An arginine on a helix of bacterial small ribosomal subunit protein bS18, with a lysine right beside it, marked the site where this antibody Fv was modelled. In the starting design, VH met the arginine and VL met the lysine.

Target: MRNAGGAKHCRFTQNPELVKEIDYKNTNFLRKFITERGKILPSRISGNSAKYQRLVSREIRKARTMALLPYCATEY

Starting Fv: VH: QVQLVQSGAEVKKPGASVKVSCKASGYNFRGGSVHWVRQAPGQGLEWMGYIQPKAPYTKYNEKFRGKATMTSDTSASTAYMELSSLRSDDTAVYYCARISEFRSNFAYWGQGTTVTVSS VL: DIVMTQSPSTLSASVGDRVTITCKASQDIFSDLAWYQQKPGKAPKLLISDKGILQSGVPSRFSGSGSGTEFTLTISSLQPDDFATYFCQQDASNPLTFGQGTKLEIK

Predicted structure:
Amino acid sequence: MRNAGGAKHCRFTQNPELVKEIDYKNTNFLRKFITERGKILPSRISGNSAKYQRLVSREIRKARTMALLPYCATEY
Amino acid sequence: QVQLVQSGAEVKKPGASVKVSCKASGYNFRGGSVHWVRQAPGQGLEWMGYIQPKAPYTKYNEKFRGKATMTSDTSASTAYMELSSLRSDDTAVYYCARISEFRSNFAYWGQGTTVTVSS
Amino acid sequence: DIVMTQSPSTLSASVGDRVTITCKASQDIFSDLAWYQQKPGKAPKLLISDKGILQSGVPSRFSGSGSGTEFTLTISSLQPDDFATYFCQQDASNPLTFGQGTKLEIK
Repeated sequence: MRNAGGAKHCRFTQNPELVKEIDYKNTNFLRKFITERGKILPSRISGNSAKYQRLVSREIRKARTMALLPYCATEY
Repeated sequence: QVQLVQSGAEVKKPGASVKVSCKASGYNFRGGSVHWVRQAPGQGLEWMGYIQPKAPYTKYNEKFRGKATMTSDTSASTAYMELSSLRSDDTAVYYCARISEFRSNFAYWGQGTTVTVSS
Repeated sequence: DIVMTQSPSTLSASVGDRVTITCKASQDIFSDLAWYQQKPGKAPKLLISDKGILQSGVPSRFSGSGSGTEFTLTISSLQPDDFATYFCQQDASNPLTFGQGTKLEIK
């Protein structure tokens, strides 16, 4: 479980400096928002507001296109 | 198995430079970041930054901007960190480290490279 | 920068003791905390990630807890191999920062 606080506790609202870390090249940070199978965490689990969930998801997908982050694993 | 093997100890004079290497095996070198962490004698650990070879992309701790330069050679699966204008307070053990596949914690560490700066 | 403060700086204990090491962050780091063990002359070894996820090969006597700004590492029954220095580390924000360390000594 990656959610550090409650579902409405958005880290980007609490720590605005973290918004700078939402960048497709900053894969270490983006990994906090994917599962162990590589799937993007839903906002309910990540705690991100809708605005920042969209931005994080966009940068993760960009990173996947650039082969900097993996796509999710397929099911058995 | 992920392995990180670093270059040997260095003794340098103030003002010189040194380039520490970190050779990786057992993982996709281009797909992962290589971090650098220093530990001065009797001191704790300080994160210096990382390089993502594929982008390429570097992120520095501002404390070490201008002091450290991180590069890589993907054909050799090797990351490098060069320290310029060495001073005695740059004496430390320098580690390379890598995060696990899907986490950002340092699961894999090199053995450390001791850099001693003395006149 | 997020300052990580460990307490105590040095802890003396006997084999079989339960020991607890505390790490406080200067701001909310959620669950983004790791614990490392380091023995003299060796690289740090990751014990626990995400405040409480035990790494492969780490004995179950190690456990972590906490959230937000205060975190603990507990060793339930100290063994001779556990005498070392322990570091906490936040990975919530760059620059990544470590606590100053806690040296766990025999007796």

All structures and changes in binding here came from computation, not experiment. Numbering runs sequentially along each chain. Binder residues are labelled VH or VL, and unlabelled residues are the target's. Each mutant was made from and compared with the reference, the best design up to that point.

## Mutant 1

VH Tyr57→Glu with VL Phe30→Glu was predicted to be deleterious. The rings had rested against Lys25 and Arg11, respectively, and the mutant could not be placed reliably. Glutamate looks like a natural partner for these basic residues, but their long side chains also offer packing surface, which a ring may use better.

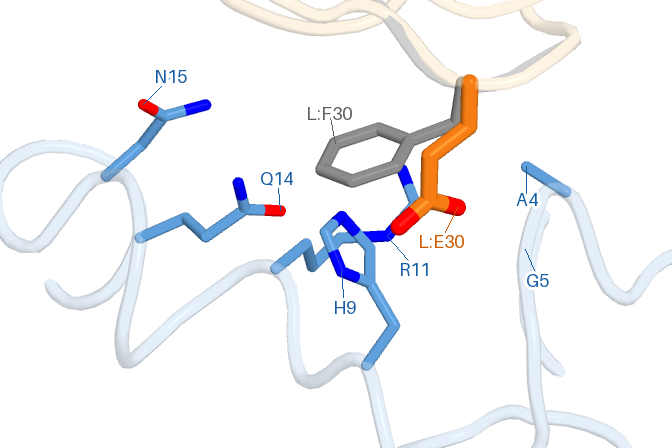
VL Phe30→Glu is laid onto the earlier pose near Arg11 and Gln14, with the old side chain gray, the new one orange and target residues blue. The close-ups each come from a single predicted structure, whose polar contacts are dashed; the text counts only contacts that most of the models share.

## Mutant 2

VL Gln27→Arg and VL Asp32→Glu, both in CDR-L1, made binding less likely by the model. The glutamine had only grazed Asn15, whereas the aspartate had formed salt bridges with Arg11 and Lys32. No dependable pose emerged. Glutamate's extra methylene may have misplaced the charge, although the added arginine could also be responsible.

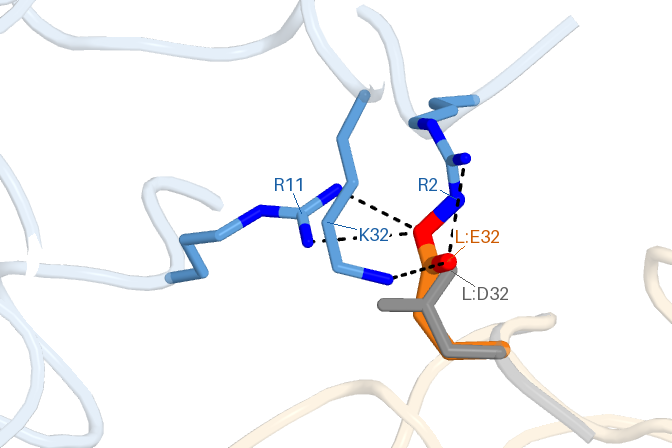
VL Asp32→Glu is shown with Arg2, Arg11 and Lys32.

## Mutant 3

The prediction for VH Glu101→Arg plus VL Asp91→Thr was neutral. In CDR-H3, a backbone hydrogen bond to Arg31 gave way to packing against Glu36. In CDR-L3, threonine kept the backbone bond to Lys32 and replaced the salt bridge with a hydrogen bond, suggesting that an uncharged polar group could serve there.

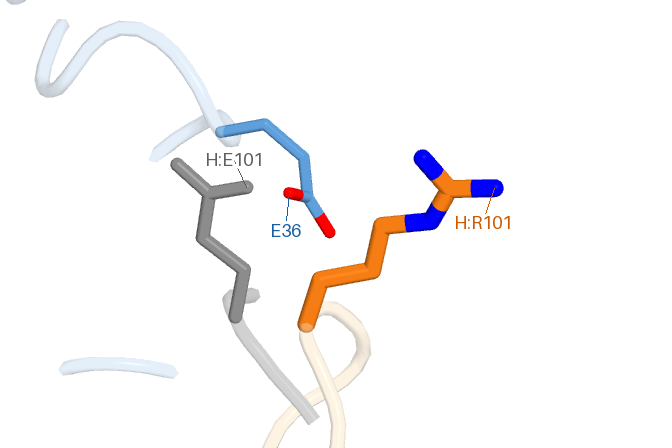
VH Glu101→Arg appears beside Glu36, with the old binder laid onto the new pose.

## Mutant 4

VH Lys54→Tyr and VH Ala55→Tyr in CDR-H2 were together predicted to be neutral. The first traded contact with Ala67 for Met66 and Leu68. The second went from brushing Leu68 to lying against Tyr24, Lys25 and Leu68. Elsewhere, VH Lys59 gained a salt bridge with Glu21, but VH Arg98 came close to Arg31, and that repulsion may have offset the gains.

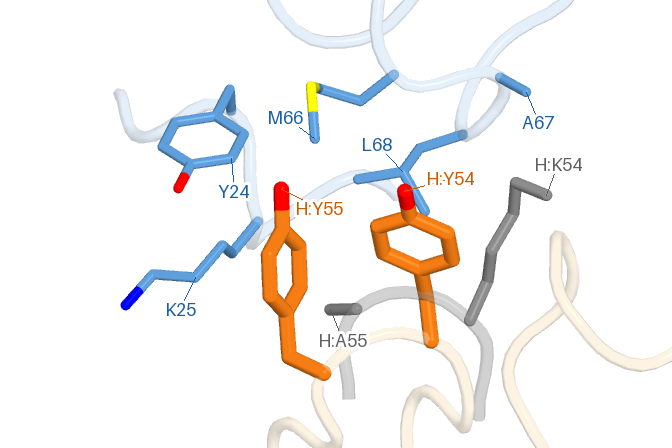
VH Lys54→Tyr and VH Ala55→Tyr are shown among Tyr24, Lys25, Met66 and Leu68.

## Mutant 5

With VH Glu101→Leu and VL Asp91→Gly, the Fv was less likely to bind, by the model. The original residues had bonded to Arg31 and Lys32, respectively, and the new arrangement was uncertain. Unlike threonine, glycine offers Lys32 no polar side chain, which is one plausible cause.

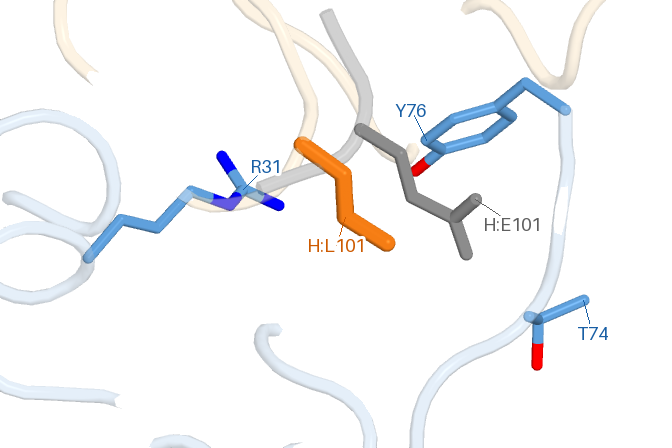
VH Glu101→Leu is drawn with Arg31, Thr74 and Tyr76.

## Mutant 6

Pairing VH Glu101→Ser with VL Ala92→Val was predicted to be deleterious. The glutamate had made a backbone bond to Arg31, while the alanine had lightly touched Leu18, Phe29 and Lys32. Branched valine might have crowded that spot, but without a trustworthy pose the cause stayed open.

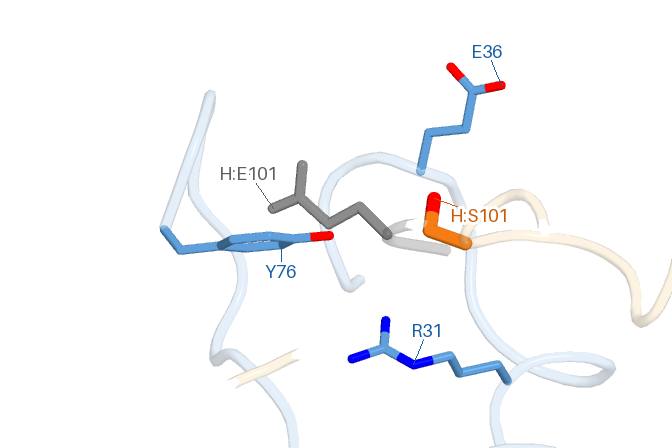
VH Glu101→Ser appears with Arg31, Glu36 and Tyr76.

## Mutant 7

VH Gln52→Phe with VH Phe102→Asp lowered the modelled likelihood of binding, so the starting design remained the reference. VH Gln52 had leaned on Leu68, and VH Phe102 had covered Ile34, Glu36, Gly38 and Pro70. The mutant had no convincing placement. Removing a broad ring and putting an acid near Glu36 seemed the likelier problem.

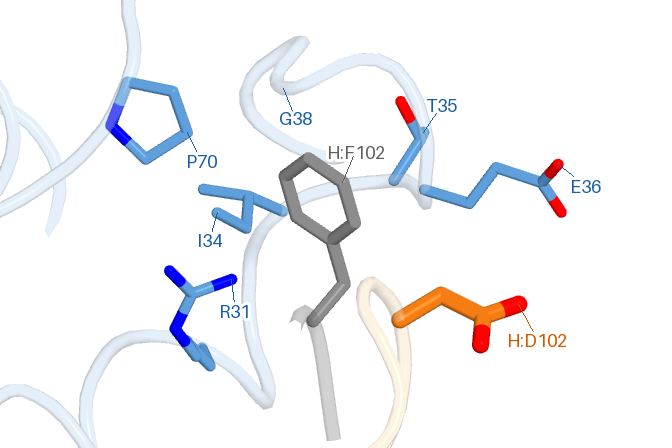
VH Phe102→Asp is shown near Ile34, Glu36, Gly38 and Pro70.

## Mutant 8

The combination of VH Gly31→Tyr, VH Glu101→Gln and VL Asn94→Ser was predicted to be beneficial and became the reference. Where glycine in CDR-H1 had scarcely reached the target, tyrosine made a backbone hydrogen bond to Arg31 and lay across Leu68, Leu69 and Pro70, a nonpolar stretch suited to a ring. The glutamine exchanged the Arg31 bond for a hydrogen bond to Thr74 and packing with Glu75 and Tyr76. The serine largely let go of Glu21. The VH gains probably outweighed that loss, though no replacement was tested alone.

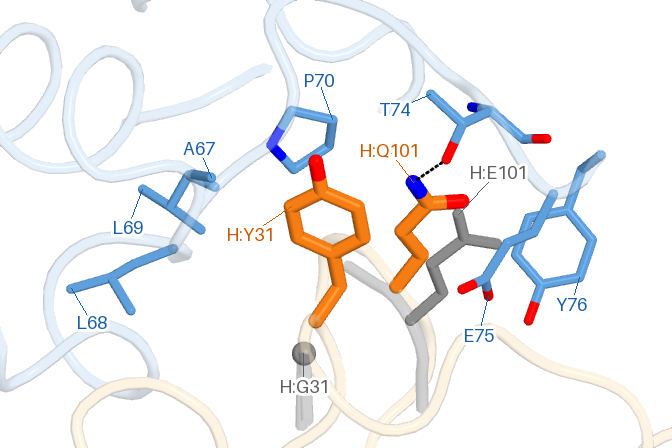
VH Gly31→Tyr and VH Glu101→Gln are drawn with Leu68, Leu69, Pro70, Thr74 and Tyr76.

## Mutant 9

VH Gly32→Phe and VH Phe102→Tyr made binding more likely by the model, and both were kept. The glycine had lacked any stable contact, while the new ring met Arg31 and Tyr76. VH Tyr102 stayed against Glu36 but lost its predecessor's contact with Ala73. Aromatic faces pair well with arginine, so VH Phe32 plausibly contributed.

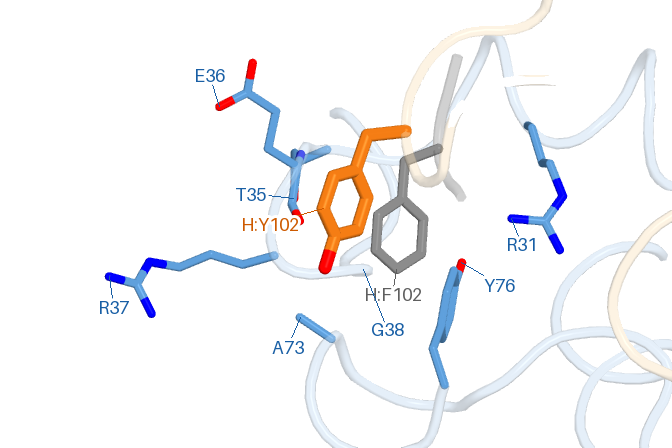
VH Phe102→Tyr is shown near Thr35, Glu36 and Ala73.

## Mutant 10

VH Phe32→Val, VH His35→Thr and VH Tyr57→Glu were jointly predicted to be strongly deleterious. The old residues had supplied, in order, packing with Arg31 and Tyr76, a hydrogen bond to Asn28 and packing with Lys25. No reliable complex was obtained, perhaps because separate supports were disturbed at once.

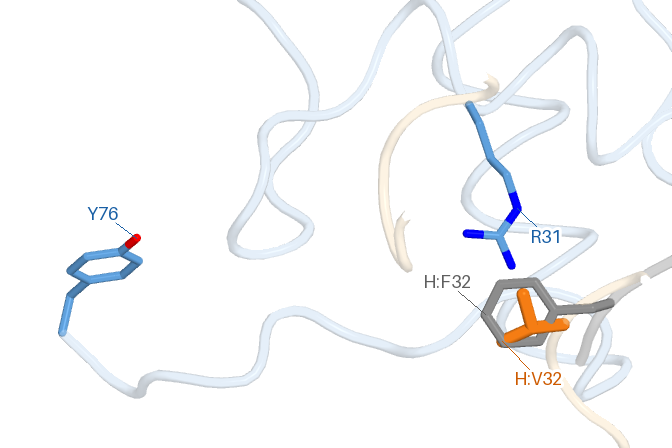
VH Phe32→Val appears beside Arg31 and Tyr76.

## Mutant 11

VH Lys54→Gly with VH Tyr102→Thr came out neutral in the prediction and was not kept. Glycine gave up most of the contact with Leu68, while threonine held on to Glu36 and added Thr35. VH Ser33 and VH Tyr50 gained hydrogen bonds to Asn28, possibly compensating. A ring at VH 102 appeared dispensable in this setting.

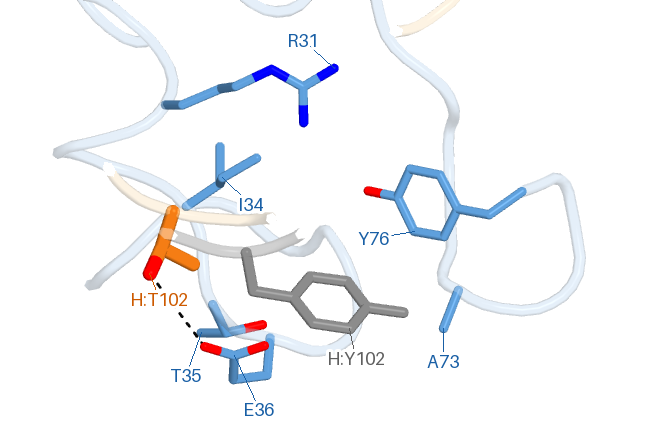
VH Tyr102→Thr is drawn with Ile34, Thr35 and Glu36.

## Mutant 12

By the model, an Fv carrying VH Phe32→Val and VH Gln101→Ile was less likely to bind. Valine only skimmed Arg31, although isoleucine preserved the backbone bond to it. Both positions lost Tyr76, suggesting that these β-branched side chains lacked the reach of the originals.

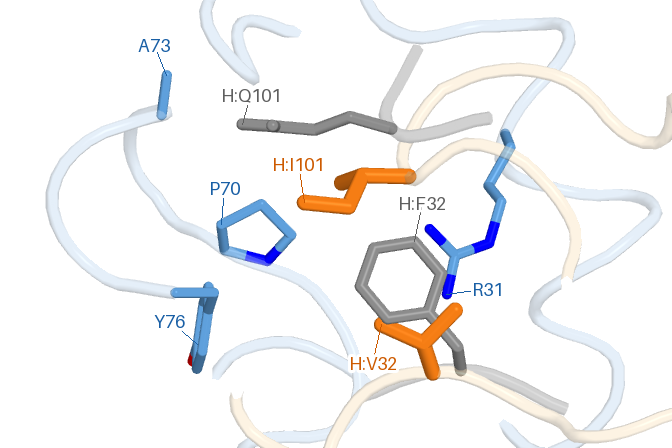
VH Phe32→Val and VH Gln101→Ile are shown with Arg31 and Tyr76.

## Mutant 13

VH Gln101→Leu plus VH Tyr102→His was predicted to be neutral, leaving the reference unchanged. Leucine retained the Arg31 backbone bond and the Tyr76 contact and added Glu36, which histidine touched as tyrosine had. This tolerance of leucine hinted that VL Gly91 was the trouble in mutant 5, although the backgrounds differed.

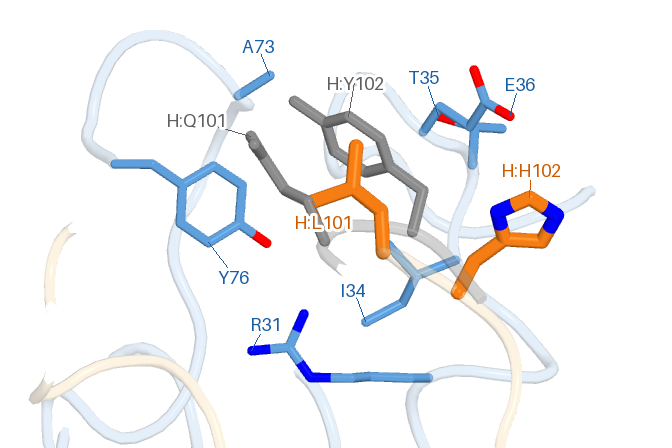
VH Gln101→Leu and VH Tyr102→His appear among Arg31, Glu36 and Tyr76.

## Mutant 14

VH Ser33→Asn and VH Ala55→Ile were predicted to be beneficial as a pair and were carried forward. Asparagine turned a marginal contact with Thr27 into a hydrogen bond. Isoleucine settled against Lys25, where alanine had merely brushed Leu68, and VH Lys54 gained a bond to the Met66 backbone. These gains apparently outweighed losing the VH Tyr31 bond and VH Phe32 packing at Arg31, along with the VH Tyr50 bond to Asn26.

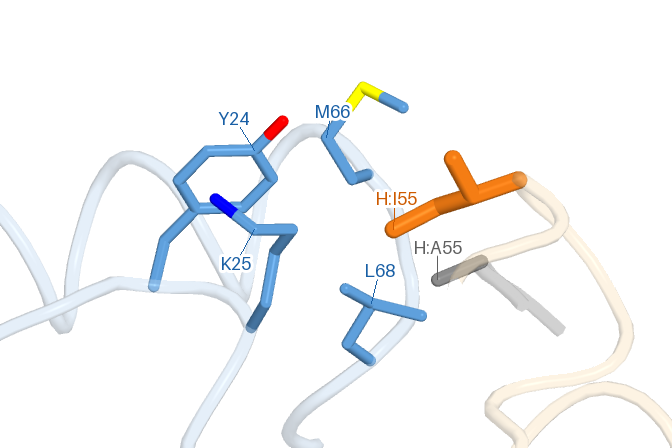
VH Ala55→Ile is shown with Tyr24, Lys25, Met66 and Leu68.

## Mutant 15

VH Tyr31→Arg with VL Asp32→Tyr made binding far less likely by the model. The arginine only grazed Ala67, where the ring had packed, and VH Gln101 lost Tyr76. VL Tyr32 still touched Arg11 and Lys32 and hydrogen-bonded to Arg11, but the salt bridges were gone. Removing an acid and adding a base probably suited this basic surface poorly.

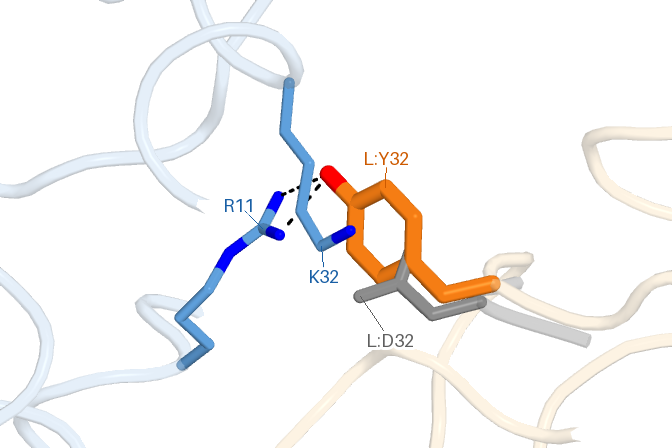
VL Asp32→Tyr is drawn beside Arg11 and Lys32.

## Mutant 16

VH Arg30→Thr with VH Ser100→Gly was predicted to be beneficial, and both were retained. Neither old residue had held a steady contact. Threonine just reached Ala67 and Leu68, and glycine added none, so direct contacts explained little. VH Tyr31 regained its Arg31 backbone bond and its packing with Leu69 and Pro70, while VH Tyr50, VH Lys54 and VH Gln101 lost interactions. The loops may have settled differently, or shedding positive charge may have helped.

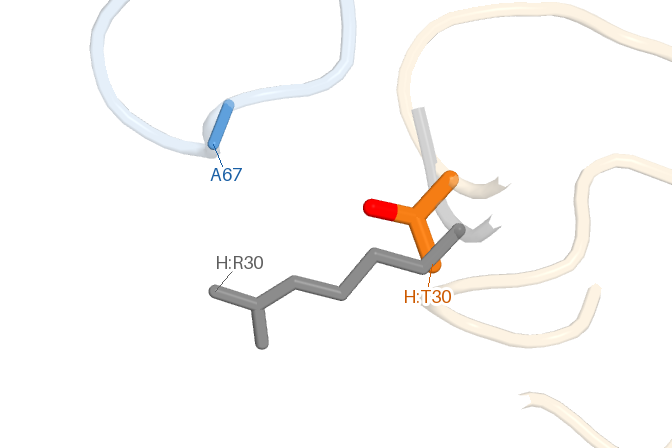
VH Arg30→Thr appears next to Ala67.

## The overall best design

Mutant 16 was the best design, predicted to be far more likely to bind than the start, with moderate confidence in its modelled interface.

Final Fv: VH: QVQLVQSGAEVKKPGASVKVSCKASGYNFTYFNVHWVRQAPGQGLEWMGYIQPKIPYTKYNEKFRGKATMTSDTSASTAYMELSSLRSDDTAVYYCARIGQYRSNFAYWGQGTTVTVSS VL: DIVMTQSPSTLSASVGDRVTITCKASQDIFSDLAWYQQKPGKAPKLLISDKGILQSGVPSRFSGSGSGTEFTLTISSLQPDDFATYFCQQDASSPLTFGQGTKLEIK

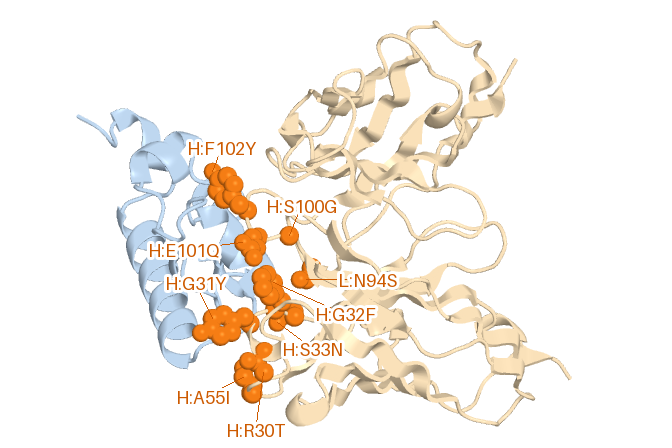
The whole final complex is shown with the target pale blue, the binder pale orange and side chains that differ from the start as orange spheres.

On VL, the predictions favored aspartate at 32 to bridge Arg11 and Lys32, a polar partner for Lys32 at 91, and a ring at 30 against Arg11. On VH, they favored aromatics at 31 and 32, covering the Ala67 to Pro70 stretch and Arg31. Nonpolar bulk at VH 55 and a ring at VH 57 lay along Lys25, while VH His35 hydrogen-bonded to Asn28. VH 101 and 102 were more permissive, with tyrosine, histidine and threonine all accommodated at 102.

Replacements always came in groups, so the warnings are inferences. The predictions argued against acids at VH 57, VH 102 or VL 30, shrinking VH 32 to valine, removing the side chain at VL 91, adding arginine at VH 31, and replacing VL Asp32, even with glutamate.